The target was a bacterial cupin.

Target sequence: MKKLTILTTILTFFATAAYAGSSKATQEIFQAGTQKSFKGPDNLFTGDVQVDMVFPSNETAHYSGAYVTFQPGARTAWHLHPAGQHMVVTAGVGLTGTRDGKIVTIKTGDAVWCPPDIDHWHGATPDSPMTHLVLTGVLDGQNVIWKEKVTDEQYLGK

Starting minibinder: DVNIKKMSDEEFAKYMRETMRAAKAGKKPKGKLAYQISAFDEDDFMEALDMGMTPHEYFEMLSTI

Modelled complex:
Amino acid sequence: MKKLTILTTILTFFATAAYAGSSKATQEIFQAGTQKSFKGPDNLFTGDVQVDMVFPSNETAHYSGAYVTFQPGARTAWHLHPAGQHMVVTAGVGLTGTRDGKIVTIKTGDAVWCPPDIDHWHGATPDSPMTHLVLTGVLDGQNVIWKEKVTDEQYLGK
Amino acid sequence: DVNIKKMSDEEFAKYMRETMRAAKAGKKPKGKLAYQISAFDEDDFMEALDMGMTPHEYFEMLSTI
């Protein structure tokens, strides 16, 4: 067995394996269309939602990435992200709301930063689909805390 | 708190099922991880596993959105 608790980078022998001291990391390529995709579960989403994973978090980039596509009228449940979330709209027109009842229209090219511990939701408008890239922070292995579904009244601002 | 990266697939799947069942039975989740998992649906989870997804992948999937 070989384990990297050793700190000196002396290269004798190789062997095996290496240690890891002097090896350089290489780029990782997450090819479009090869990552996992799934439909948003009905207990956490209203309407038709497709999630396409892009990349996981790692030891230095503490956030994961996904594209999420909402059909008209579709949206997430209420939720928060302990380490926050950035969203960038890549297609269509969407909405994002907070518990104070504020709803903001977000268009292709717009970005949103949702700070830690703010309950929010996001989705498409009633008439237009929306896709956004989400970059979701990870704090101590926690990315999201899901809450109750967003009602039609909440979604429509009533 | 529990470190899911150190749990085997079998250990984490069991923990997730037990946590989801406890929540459905009305028991209060104990800790942030259990609270998070309590929102998941067990039938959906088991279907995902049957289709070849690991419990860690399933958890990460629902945590990325």
């Amino acid at each position: 067995m070989k384990k990297l608790t050793i700190l000196t980078t002396i290269l004798t022998f190789f062997a095996t394996a290496a240690y890891a001291g002097s090896s350089k990391a290489t780029q990782e390529i997450f090819q479009a269309g090869t990552q996992k995709s799934f439909k948003g579960p009905d207990n956490l989403f209203t309407g038709d939602v497709q999630v396409d994973m892009v990349f996981p978090s790692n030891e230095t980039a503490h956030y994961s990435g996904a594209y999420v596509t909402f059909q008209p009228g579709a949206r997430t449940a209420w939720h928060l992200h302990p380490a926050g979330q950035h969203m960038v709209v890549t297609a269509g027109v969407g909405l994002t709301g907070t518990r104070d009842g504020k709803i903001v229209t977000i268009k292709t090219g717009d970005a949103v930063w949702c700070p830690p511990d703010i309950d929010h939701w996001h989705g498409a408008t009633p008439d237009s689909p929306m896709t956004h890239l989400v970059l979701t922070g990870v704090l101590d292995g926690q990315n999201v805390i899901w809450k109750e579904k967003v009602t039609d009244e909440q979604y429509l601002g009533k | 708190d529990v470190n899911i990266k150190k749990m085997s697939d079998e250990e984490f799947a069991k923990y997730m099922r037990e946590t989801m069942r406890a929540a459905k039975a009305g028991k209060k989740p104990k800790g942030k991880l259990a609270y998070q998992i309590s929102a998941f649906d067990e039938d959906d989870f088991m279907e995902a596993l049957d289709m070849g997804m690991t419990p860690h992948e399933y958890f990460e999937m629902l945590s990325t959105i």

All structures and binding effects here are predictions, not measurements, and may be mistaken.

## Round 1: L33I

L33I altered a helix 2 leucine that grazed the target's Gln142. Predicted affinity was about the same, and the starting design remained the baseline. Isoleucine only brushed the target's Asp140, Gly141 and Gln142, probably too lightly to matter.

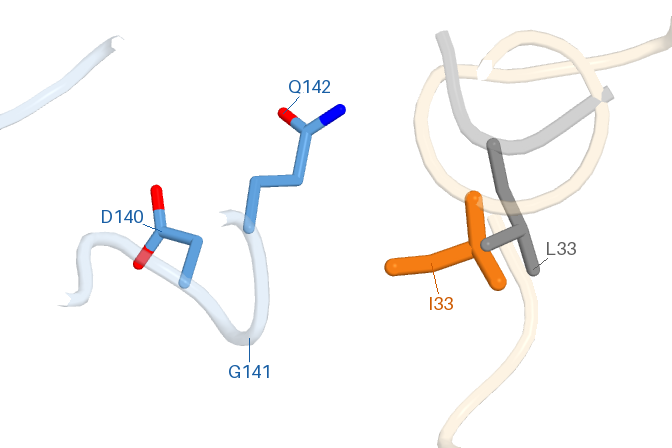
L33I, with the old side chain gray, the new one orange, and target Asp140, Gly141 and Gln142 blue. Dashes in these pictures mark polar contacts in a single prediction; some don't hold up in repeat predictions, and the text doesn't count them.

## Round 2: M61I and S63A

In helix 4, M61I and S63A replaced residues resting on the target's Phe38 and Asn143, respectively. The pair came out level in the prediction and was not kept. The variant could not be placed reliably, leaving its contacts unknown.

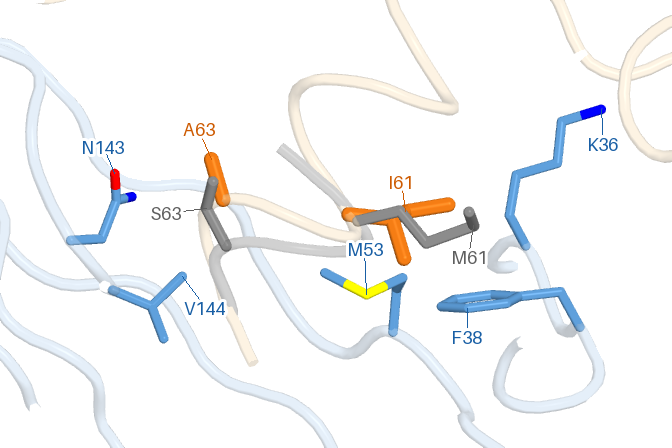
M61I and S63A near target Phe38 and Asn143.

## Round 3: I4L and L62F

I4L changed a loop residue without lasting target contact, while L62F changed a helix 4 leucine that lay against the target's Pro41 and Leu44. The predicted effect was negative, so both were dropped. No dependable pose emerged; phenylalanine may have been too bulky, but neither substitution was tested alone.

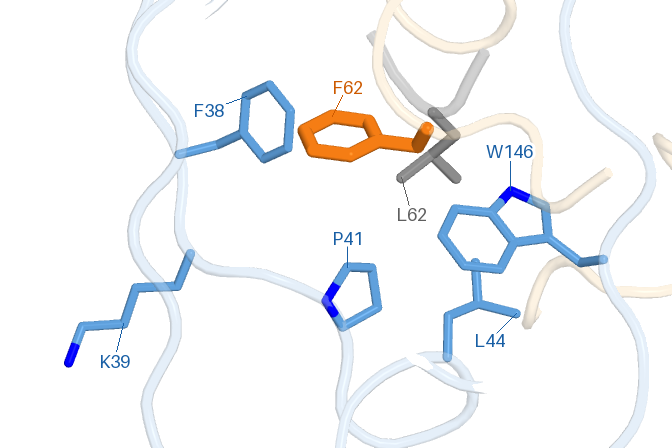
L62F laid onto the baseline pose, near target Phe38, Pro41, Leu44 and Trp146.

## Round 4: A39F and M53N

A39F replaced a helix 2 alanine whose backbone hydrogen-bonded to target Asn43, and M53N a loop methionine that skimmed target Lys36. Predicted binding was essentially unchanged, and the baseline stood. The pose was too uncertain to explain why.

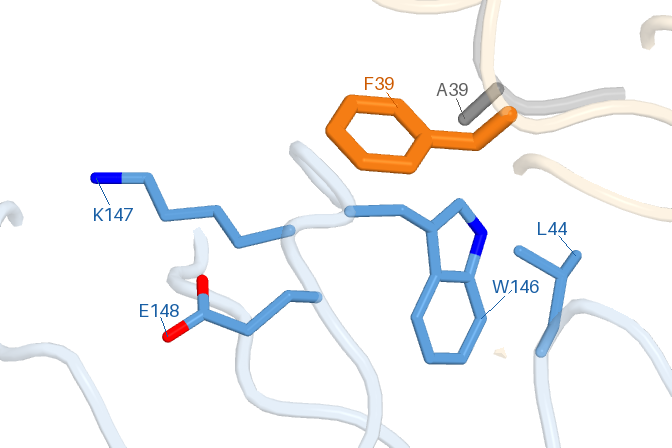
A39F near target Leu44 and Trp146.

## Round 5: F40Y

F40Y added a hydroxyl to a loop phenylalanine that leaned on target Leu44. The modelled interface improved, and Tyr40 entered the baseline. It only lightly touched the target's Asn43, Leu44, Val144 and Trp146, which hardly explained the gain. A new salt bridge from binder Lys32 to target Asp140 may have contributed.

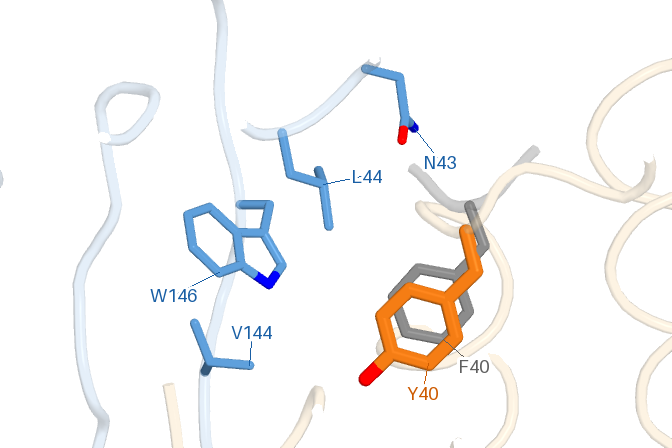
F40Y among target Asn43, Leu44, Val144 and Trp146.

## Round 6: Q36V and S63G

Q36V replaced a helix 2 glutamine that contacted the target's Val144 and hydrogen-bonded to its Asn143 backbone. S63G removed a side chain lying against that same asparagine. The variant came out ahead in the prediction, and both substitutions were kept.

In a shifted pose, Val36 met target Val144 and Ile145, Gly63 made only glancing contacts, and the binder's N-terminus reached target Asp140 and Gln142. A better hydrophobic match and extra room at position 63 could both have helped.

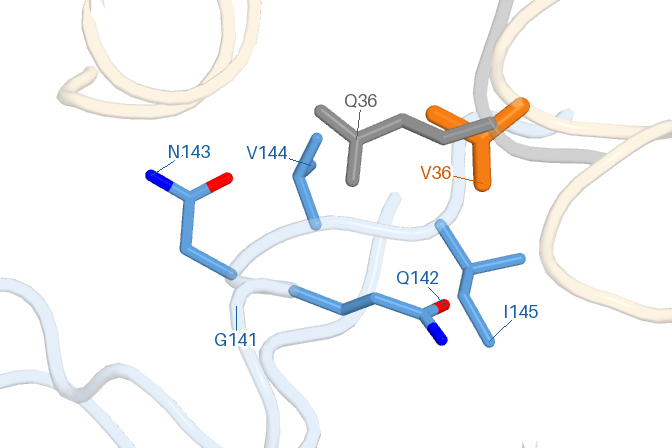
Q36V beside target Asn143, Val144 and Ile145.

## Round 7: Y35F

Y35F took the hydroxyl off a helix 2 tyrosine that just reached target Trp146. Predicted affinity was far lower, and tyrosine stayed. The pose moved, setting the ring against target Asp140, Gly141 and Gln142 and breaking the binder's N-terminal hydrogen bonds there. A wholly nonpolar ring probably suited this polar loop poorly.

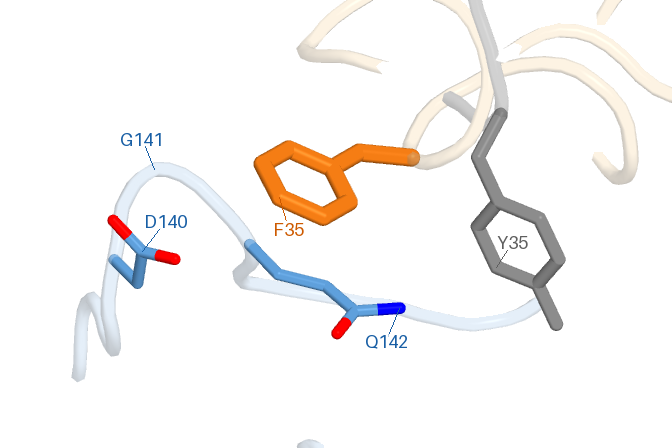
Y35F near target Asp140, Gly141 and Gln142, with the old binder laid onto the new pose.

## Round 8: M61L

M61L exchanged a methionine nestled against the target's Lys36, Phe38 and Met53. The modelled interface deteriorated, so methionine was retained. Leucine traded target Lys36 for Val51, and the binder lost N-terminal contacts. A flexible, unbranched chain may fit this largely hydrophobic patch better.

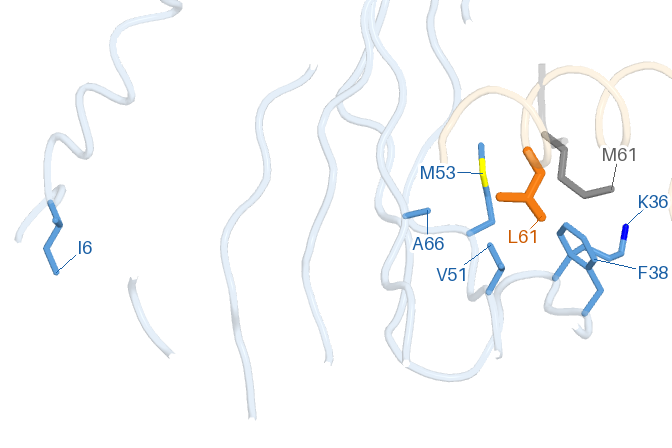
M61L with target Lys36, Phe38, Val51 and Met53.

## Round 9: V2R and E60L

V2R replaced a loop valine whose backbone bonded to target Gln142. E60L replaced a helix 4 glutamate that touched target Ser64 and hydrogen-bonded to the side chain and backbone of target Ser57. The variant was predicted to bind far more weakly and was discarded.

Arg2 found no stable partner, while Leu60 lay against target Val138, Gln142 and Asn143. Losing the carboxylate's hydrogen bonds was a plausible cause, though the arginine could have shared the blame.

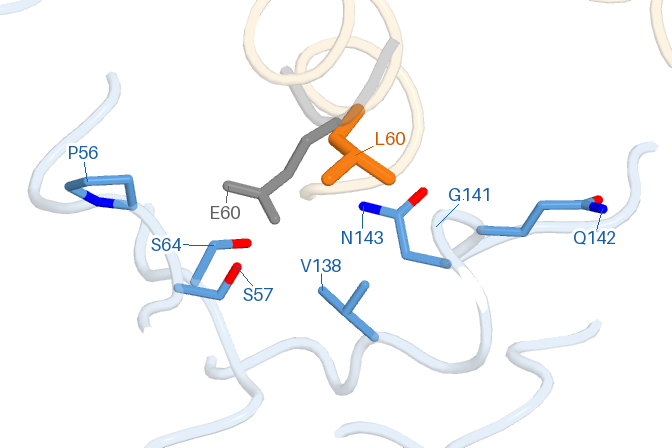
E60L with target Ser57, Ser64, Val138, Gln142 and Asn143.

## Round 10: N3Y and K5Q

N3Y and K5Q altered N-terminal loop residues that rested on target Asp140 and Gly141, respectively. The pair fell behind in the prediction and was set aside. The pose shifted and neither new residue held a contact, suggesting that the N-terminus had loosened from the target.

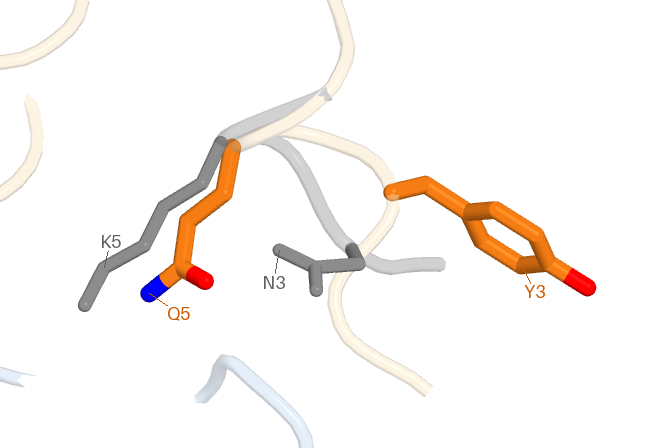
N3Y and K5Q, with the old binder laid onto the new pose and no target residue near enough to draw.

## Round 11: M51I and G63S

M51I changed a helix 3 residue with no persistent target contact. G63S restored serine where glycine had brushed target His81, Thr136, Asn143 and Val144. The predicted effect was negative, leaving the baseline in place. Ser63 engaged target Asn143, but the binder moved and lost N-terminal contacts. Glycine may allow a closer fit, although its effect was not isolated.

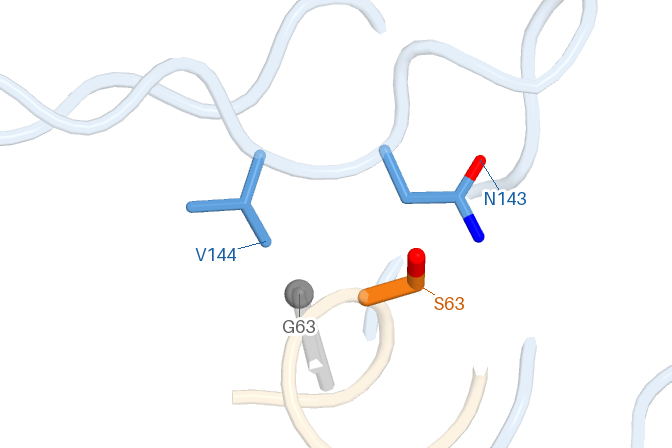
G63S beside target Asn143 and Val144.

## Round 12: Y35E and F59W

Y35E replaced the tyrosine grazing target Trp146, and F59W enlarged a helix 4 phenylalanine lying on target Gln142. This variant was predicted to bind more tightly and became the baseline.

Glu35 hydrogen-bonded to target Gln142. Trp59 covered target Val138, Gly141 and Asn143 and donated a hydrogen bond to that glycine's backbone. Binder Lys32 regained its salt bridge to target Asp140 as N-terminal contacts fell away. Both new side chains plausibly suited the polar loop.

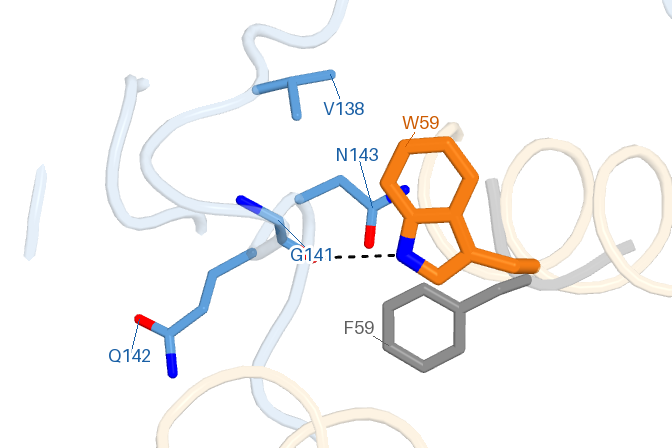
F59W against target Val138, Gly141, Gln142 and Asn143.

## Round 13: L62W

L62W put tryptophan where leucine sat against target Pro41 and Leu44. The predicted effect was strongly negative, and leucine stayed. No trustworthy pose was available, but crowding by a large ring would also fit round 3.

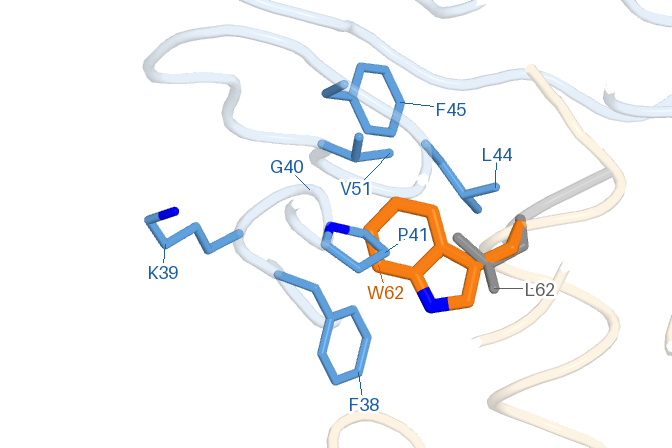
L62W near target Phe38, Pro41, Leu44 and Phe45.

## Round 14: L33I and V36Q

L33I changed a leucine now skimming target Gly141, and V36Q a valine now resting on target Gln142. Predicted affinity was lower, so neither was kept. Ile33 met target Gly141 and Gln36 hydrogen-bonded to target Asn143, while binder Trp59 lost its hold on target Val138 and Asn143. Because L33I had been neutral on an earlier baseline, competition from glutamine seemed the likelier cause.

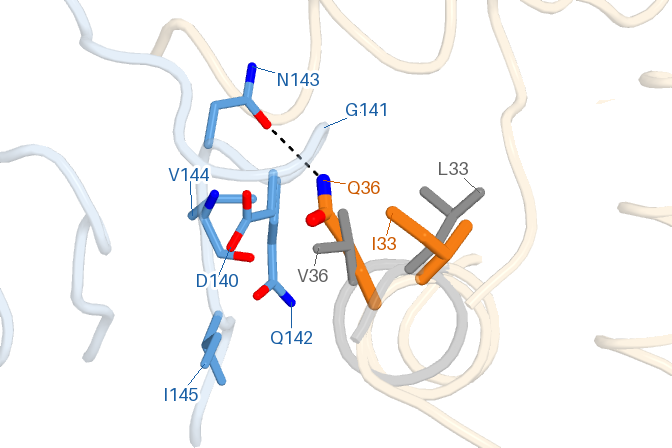
V36Q and L33I along target Asp140 to Ile145.

## Round 15: V36A and L62Q

V36A trimmed the valine on target Gln142, while L62Q put a polar residue in place of the leucine on target Pro41 and Leu44. The modelled interface deteriorated sharply, and the pair was rejected. Ala36 scarcely reached target Gln142, and Gln62 lay against target Phe38 instead. Lost packing at either site could have been responsible.

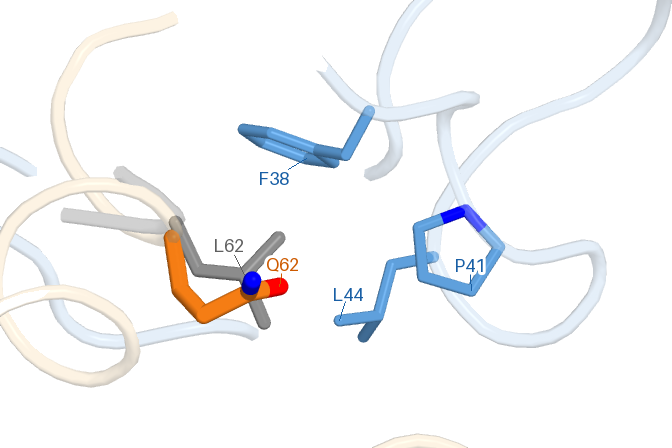
L62Q with target Phe38, Pro41 and Leu44.

## Round 16: W59F

W59F reverted the tryptophan spanning target Val138, Gly141 and Asn143. The variant came out behind in the prediction, and tryptophan was retained. Phenylalanine held only target Asn143, suggesting that the indole's larger face and NH donor mattered in their own right.

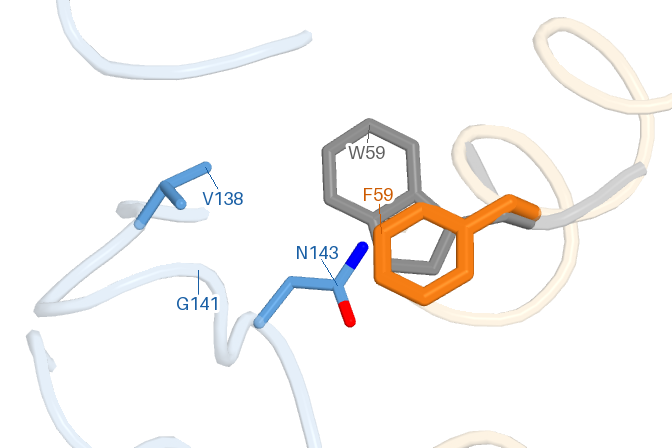
W59F beside target Val138, Gly141 and Asn143.

## The best design and what the target wants

The best design carried Y35E, Q36V, F40Y, F59W and S63G. It came out far ahead of the start in the prediction, with a confidently modelled interface.

Final sequence: DVNIKKMSDEEFAKYMRETMRAAKAGKKPKGKLAEVISAYDEDDFMEALDMGMTPHEYWEMLGTI

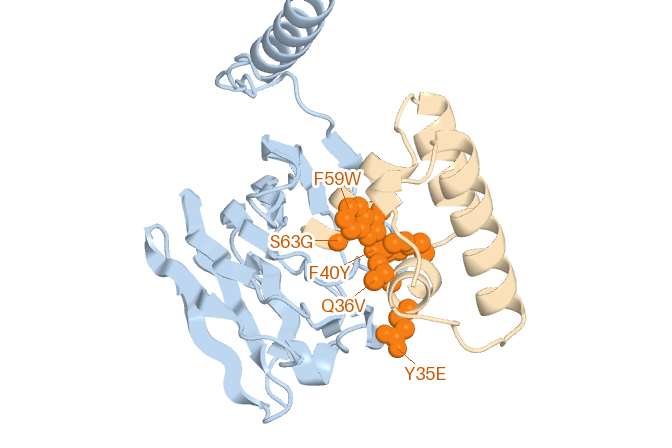
The final complex, with the target pale blue, the binder pale orange and substituted side chains as orange spheres.

The predictions favored hydrophobic C-terminal anchors: Met61 on target Phe38 and Met53, Leu62 on target Pro41 and Leu44, and Ile65 among target Phe45, Val51, Val68 and Trp146. Beside them, Glu60 and Thr64 hydrogen-bonded to target Ser57 and Ser64, respectively, although binder positions 64 and 65 were never varied.

Along the target's loop from Val138 to Val144, they favored tryptophan at binder position 59, supported by charged Lys32 and Glu35 and compact Val36 and Gly63; the last three were introduced only in paired substitutions. Tyrosine was preferred at position 40, against target Leu44 and Trp146. The predictions argued against phenylalanine at 35 or 59, leucine at 61 and large rings at 62, and less directly against a polar residue at 62 or a nonpolar one at 60.